# Designing a minibinder against GreA

The target was the transcription elongation factor GreA from Corynebacterium.

Target sequence: MADNQTTWLTQESFDRLNDELNALKANRPALAAEINERREEGDLKENGGYHAAREQQGQEEARIAYLEELLDSATIGEAPQESGVALVGSVVHIYYDGDEDDKETFLIGTRGLESSNPDLETYSTDAPLGAALVGAKEGETREYKSPTGDTISVTLVKAEPYDPDRDVPRAEQ

Starting binder: SNEEEELRDDMQILRSKLRRIVRRGRRRGDKLLERKIERFFERVKEFLENKYGFTEEELERVVRELMEIVQ

Structure prediction before any mutation:
């Protein structure tokens, strides 16, 4: 059972996205009226305004559908107010075993939460990697044991507050 | 539930380690990469069998899922 896999949003991001959704929905009648008015003009073949309005409607309806699903399934959590320390709600940039080319970026979270960006993996503070990084300052190296017994070092390059607004995809087309 | 959560945590780390092995080996042109991947799978199977009691069928399924990372 895929337990508690919900999208993590801050209250500020939720409110901003909800305001966007409401504005798009409030514009539906005006855009529909514009489309109908342009359709009643002659010669639709050369009516660039009609075609642009239909394209905008399609884009806005796709955005509405996306936002409704996102906001309906969201979990509200707080990100830390500071950067530079790896905390729950931090997006961390790390590299492994002293090799700056062996790098990853992920969100430190709690079990069952995921970021709004599917490419941003979340590691729980209950897992060895997340637990090793919690409290680390930029530049620090921490170690943890893999399940197969290897000791892995990880160096924190950057820790910044998770920002779901940056990570929410925008439908382009 | 407790054991399922622990297994998920363990598998997340194992997948991360496999991704690292593959990326580093490909980046460096490691001629022994395929052997290192096989050795990693052997250690993963031993771990899962010892800690979680995985059957041969379950171990084979895990290896197939991990092979997707290699591709």
């Amino acid at each position: 059972m895929a337990d508690n896999q919900t999208t993590w949003l801050t209250q500020e991001s939720f409110d901003r996205l909800n305001d966007e959704l409401n504005a798009l929905k409030a514009n539906r009648p005006a855009l529909a009226a514009e489309i109908n008015e342009r359709r009643e003009e002659g010669d639709l073949k050369e009516n660039g305004g009609y075609h642009a309005a239909r394209e905008q409607q399609g884009q806005e309806e796709a955005r509405i559908a996306y936002l409704e699903e996102l906001l309906d399934s969201a979990t509200i959590g707080e990100a830390p107010q500071e950067s530079g320390v790896a905390l729950v709600g931090s997006v961390v940039h790390i590299y492994y075993d002293g090799d700056e080319d062996d790098k990853e970026t992920f969100l430190i979270g709690t079990r069952g939460l995921e970021s709004s960006n599917p490419d941003l993996e979340t590691y729980s503070t209950d897992a060895p990697l997340g637990a090793a990084l919690v409290g680390a300052k930029e530049g620090e190296t921490r170690e943890y044991k893999s399940p197969t017994g290897d000791t892995i070092s990880v160096t924190l390059v950057k820790a910044e507050p998770y920002d779901p607004d940056r990570d929410v995809p925008r439908a382009e087309q | 539930s407790n054991e399922e959560e622990e297994l998920r945590d363990d598998m997340q780390i194992l997948r991360s380690k496999l991704r690292r092995i593959v990326r580093r080996g490909r980046r460096r042109g490691d001629k022994l990469l395929e052997r290192k991947i096989e050795r990693f799978f052997e250690r993963v199977k031993e771990f899962l069998e010892n800690k979680y009691g995985f059957t041969e069928e379950e171990l084979e399924r895990v290896v197939r899922e991990l092979m997707e990372i290699v591709q």

All structures and binding outcomes here are predictions from a modeled interface, not measurements.

## The binder's helical surfaces

The first mutant carried glutamate in place of Arg20, glutamine in place of Arg23 and aspartate in place of Arg43. It was expected to reduce affinity relative to its parent, the starting binder. Neither could be placed reliably on GreA, so contacts could not explain the difference.

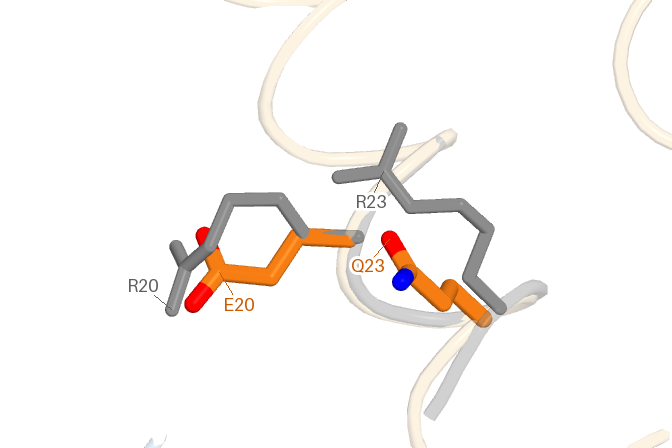
Glutamate and glutamine in place of binder Arg20 and Arg23, overlaid with old side chains gray and new ones orange; target residues, blue elsewhere, are too distant to appear. Dashes in these pictures mark polar contacts in a single prediction; the discussion ignores those that don't recur across predictions.

Arginine in place of Glu5, with tyrosine in place of Asp10, was also expected to reduce affinity. Again no dependable binding mode emerged, and the starting binder remained the parent.

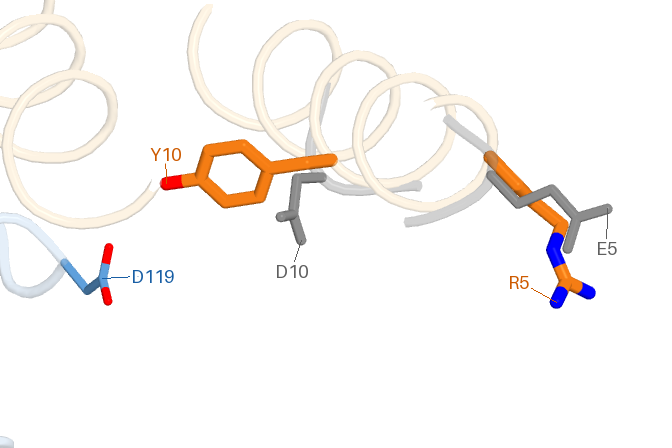
Arginine and tyrosine in place of binder Glu5 and Asp10, overlaid, with target Asp119.

## The start and middle of the first helix

With aspartate in place of Glu5 and leucine in place of Ile13, the next mutant was expected to enhance affinity, and it became the parent. The binder now had a defined position: Asp5 lay against target Arg111, and Leu13 nestled among target Tyr123, Pro128, Leu129 and Pro147. Leucine favors helices and suits such a nonpolar patch, although the two changes were not tested separately.

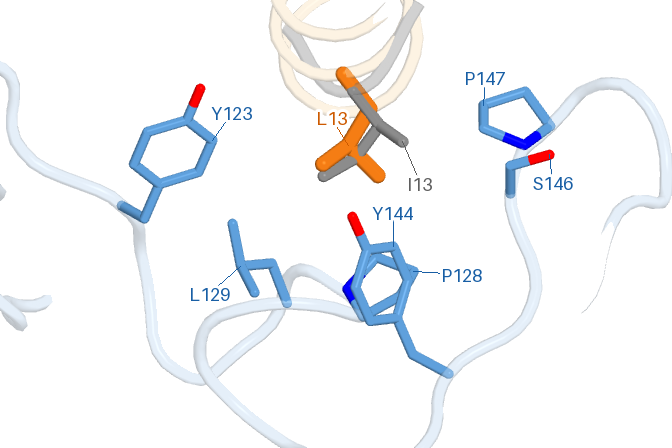
Leucine in place of binder Ile13, with target Tyr123, Pro128, Leu129 and Pro147.

Alanine in place of Arg8 and valine in place of Asp9 were expected to reduce affinity sharply and were dropped. Binder Arg8 had only grazed the target, whereas Asp9 had formed a salt bridge with target Arg111 and rested against Ala127. Losing that charge pair may explain why the mutant no longer docked convincingly.

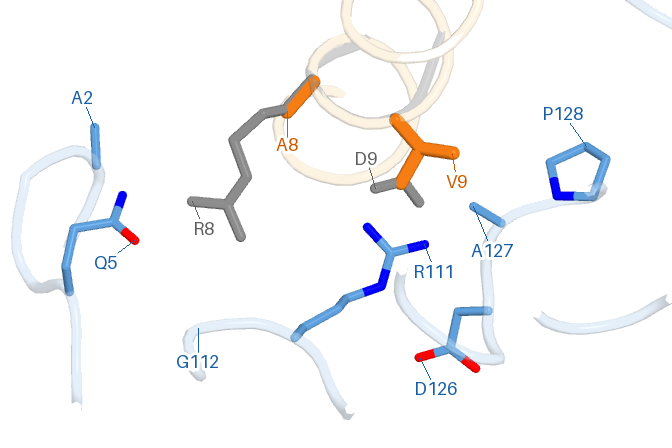
Alanine and valine in place of binder Arg8 and Asp9, on the parent's pose, with target Arg111 and Ala127.

For isoleucine in place of Ser16 and asparagine in place of Arg27, predicted affinity was essentially unchanged, so the parent stayed. Serine had scarcely reached the target, while isoleucine packed against its Phe106 and Tyr123. Asn27, however, lost arginine's salt bridge to target Asp99 and contact with Asp101. Other contacts shifted too, and gains and losses may have canceled.

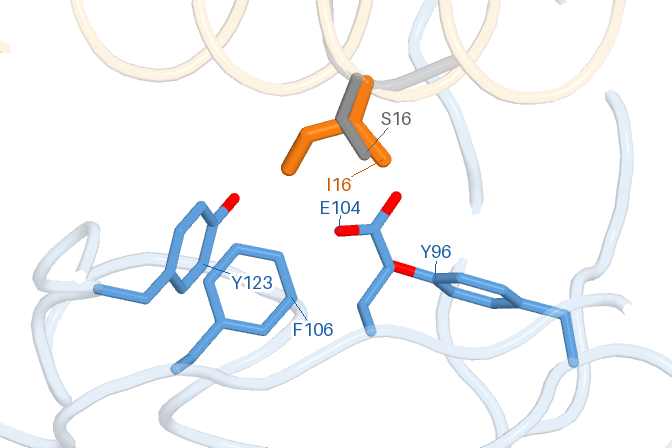
Isoleucine in place of binder Ser16, with target Tyr96, Glu104, Phe106 and Tyr123.

Leucine in place of Ser16, on its own, was expected to enhance affinity greatly. It packed against target Glu104 and Tyr123, probably filling space that the small, polar serine had left empty. Although binder Arg19 lost its salt bridge to target Glu104, this mutant became the parent.

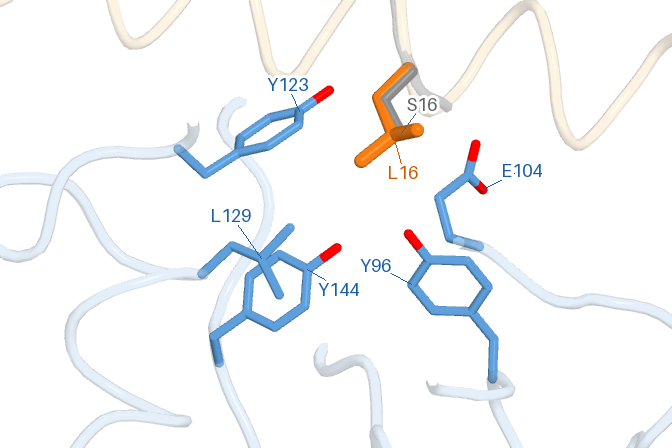
Leucine in place of binder Ser16, with target Tyr96, Glu104 and Tyr123.

## The charged flanks and the central patch

A mutant with tyrosine in place of Arg24 and tryptophan in place of Phe47 was expected to reduce affinity and was set aside. On the second helix, Trp47 kept phenylalanine's packing against target Pro147, adding a hydrogen bond to its backbone and contact with Thr148. The contacts thus offered little explanation, though Tyr24 removed a positive charge near target Asp99 and Asp102.

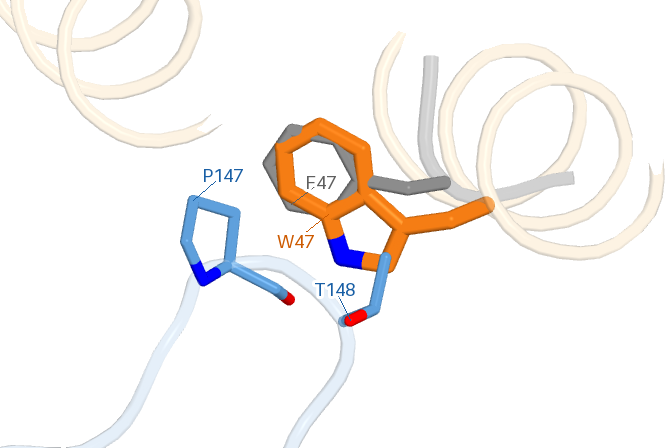
Tryptophan in place of binder Phe47, with target Pro147 and Thr148.

Glutamate in place of Asp5, asparagine in place of Asp9 and tyrosine in place of Arg23 were together expected to reduce affinity severely. The parent's two aspartates had both paired with target Arg111. Now Glu5 sat near the like-charged target Asp126, and neutral Asn9 kept only its contact with Ala127. Tyr23 lost arginine's salt bridges to target Asp102 and Glu104 and its hydrogen bond to the Lys103 backbone. Charge pairing had suffered at both ends of the helix, and the mutant was discarded.

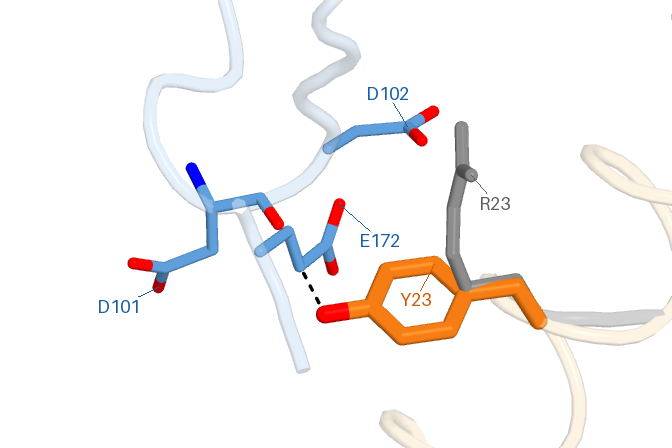
Tyrosine in place of binder Arg23, overlaid, with target Asp101 and Asp102.

Next came glutamine in place of Glu6, phenylalanine in place of Leu16 and leucine in place of Arg24, which were expected to reduce affinity steeply and were not kept. The binder's placement became uncertain. Glu6 and Arg24 had made only glancing contacts, so one possibility is that the rigid ring fitted poorly where leucine had met target Glu104 and Tyr123.

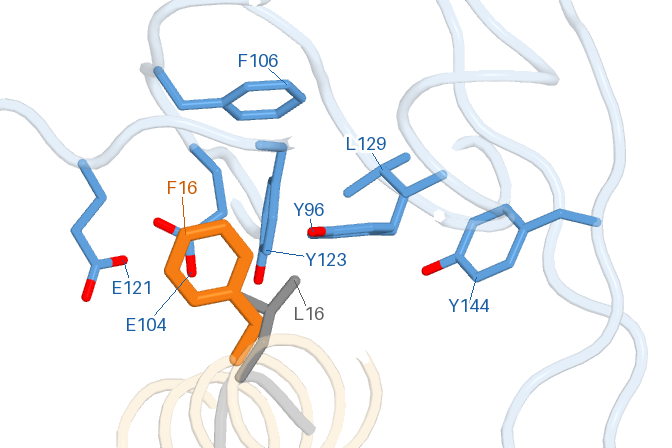
Phenylalanine in place of binder Leu16, with target Glu104, Phe106 and Tyr123.

Arginine in place of Asp9 was expected to reduce affinity drastically by itself. It put a positive charge where aspartate had paired with target Arg111, and the resulting repulsion probably explains why no reliable complex was found. Asp9 was retained.

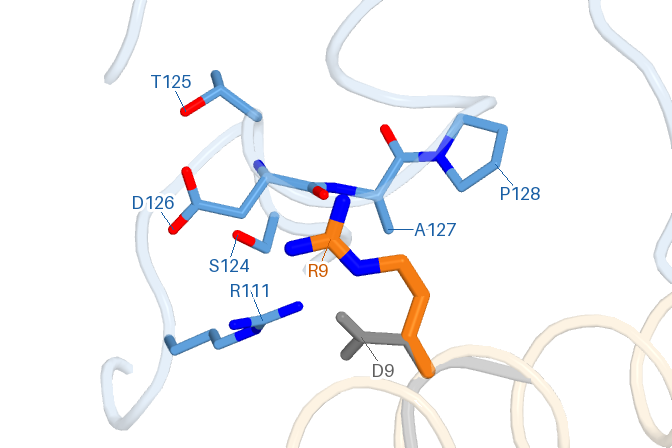
Arginine in place of binder Asp9, on the parent's pose, with target Arg111, Asp126 and Ala127.

Tyrosine in place of both Asp5 and Arg43 was expected to reduce affinity, leaving the parent as it was. Tyr5 still leaned on target Arg111 but could not form aspartate's salt bridge. Tyr43 only brushed target Thr148, where arginine had packed while pairing with Asp150. Either lost charge pair could have contributed.

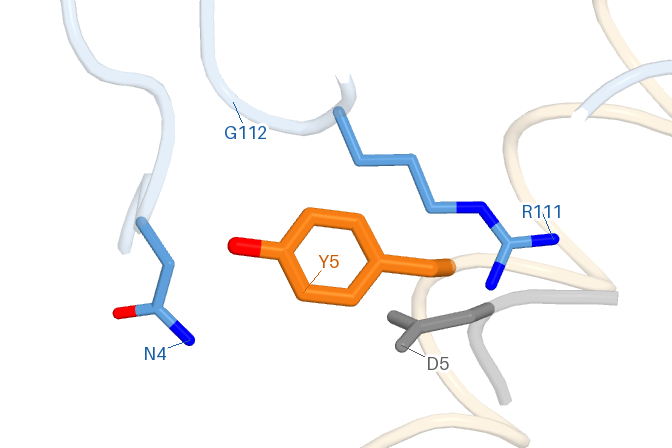
Tyrosine in place of binder Asp5, with target Arg111.

A large reduction in affinity was expected from proline in place of Arg8, aspartate in place of Leu13 and phenylalanine in place of Leu16. This mutant lacked a credible docking position and was dropped. Proline disrupts helices, aspartate brought charge to the nonpolar patch around target Leu129, and phenylalanine added bulk, so no single cause could be assigned.

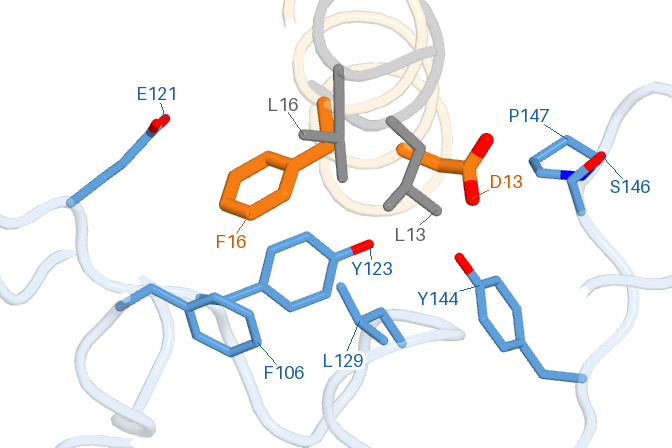
Aspartate and phenylalanine in place of binder Leu13 and Leu16, with target Tyr123, Leu129 and Pro147.

## Polar contacts around the rim

Lysine in place of Arg24, with arginine in place of Glu49, was expected to enhance affinity, and both were carried forward. Arg24 had merely skimmed the target's acidic loop, whereas Lys24 formed a salt bridge with its Asp102. Binder position 49 made no lasting contact before or after, making lysine the likelier contributor.

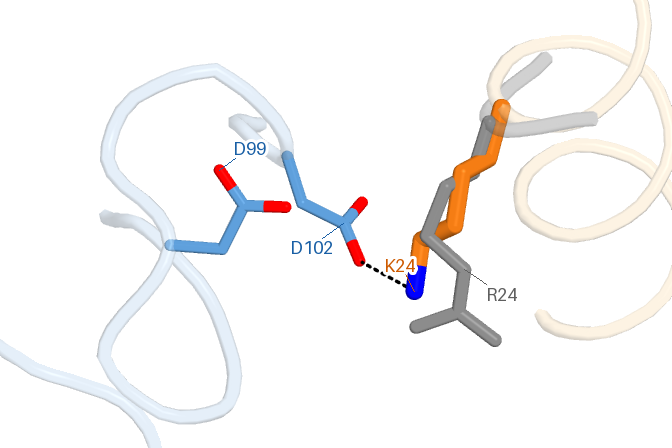
Lysine in place of binder Arg24, with target Asp99 and Asp102.

Glutamate in place of Asp9, glutamine in place of Lys17 and threonine in place of Val44 were expected to enhance affinity, giving a new parent. The longer Glu9 preserved the salt bridge to target Arg111 and also packed against it. Gln17, whose amide can both donate and accept hydrogen bonds, bonded to target Ser146, Thr148 and Asp150; lysine had hardly reached Asp150. Thr44, like valine, just grazed target Thr148. The three changes' shares remained unresolved.

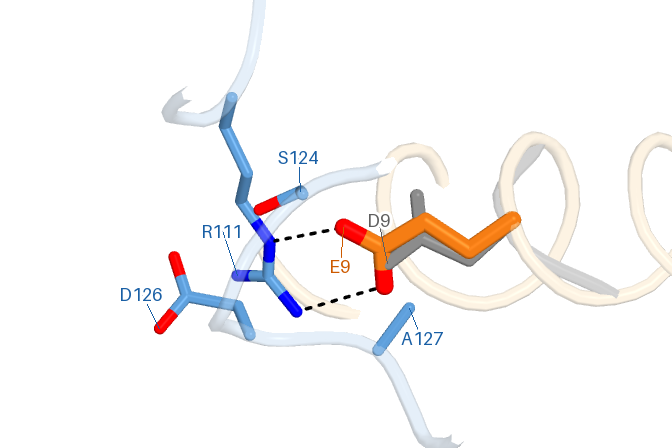
Glutamate in place of binder Asp9, with target Arg111 and Ala127.

Lysine in place of Arg23 and valine in place of Thr44 were expected to leave affinity about the same, and the parent was kept. Binder position 44 remained marginal. Lys23 lost arginine's salt bridges to target Asp102 and Glu104 and its backbone hydrogen bond to Lys103, so the contacts did not explain the tie.

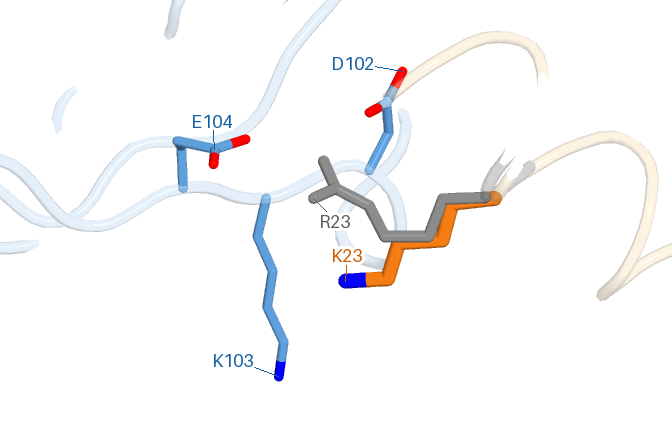
Lysine in place of binder Arg23, with target Asp102, Lys103 and Glu104.

## What GreA wants from a binder

The best design carried Asp5, Glu9, Leu13, Leu16, Gln17, Lys24, Thr44 and Arg49. It had a confidently modeled interface and was expected to bind far more tightly than the starting binder.

Final binder: SNEEDELREDMQLLRLQLRRIVRKGRRRGDKLLERKIERFFERTKEFLRNKYGFTEEELERVVRELMEIVQ

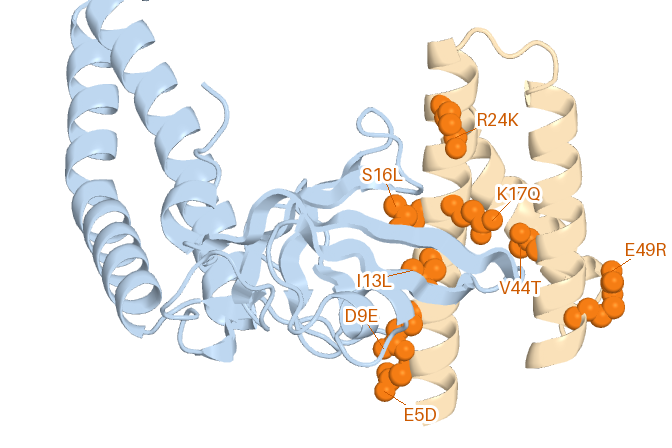
The final complex, with GreA pale blue, the binder pale orange and side chains that differ from the start as orange spheres.

The predictions favored a first helix with a nonpolar center and oppositely charged ends. Leucines at binder positions 13 and 16 covered the patch around target Tyr123. Acids at 5 and especially 9 faced target Arg111, while basic residues at 20, 23, 24, 27 and 28 met target Asp97, Asp99, Asp102 and Glu104. Binder Gln17 supplied hydrogen bonds, and the second helix's Phe40, Arg43 and Phe47 engaged the target stretch from Pro147 to Asp150.

The predictions most clearly disfavored a positive charge at binder position 9. With less certainty, because the changes came in groups, they also argued against a neutral residue there, charge at 13, phenylalanine at 16, proline within the first helix, and tyrosine in place of the charged rim residues.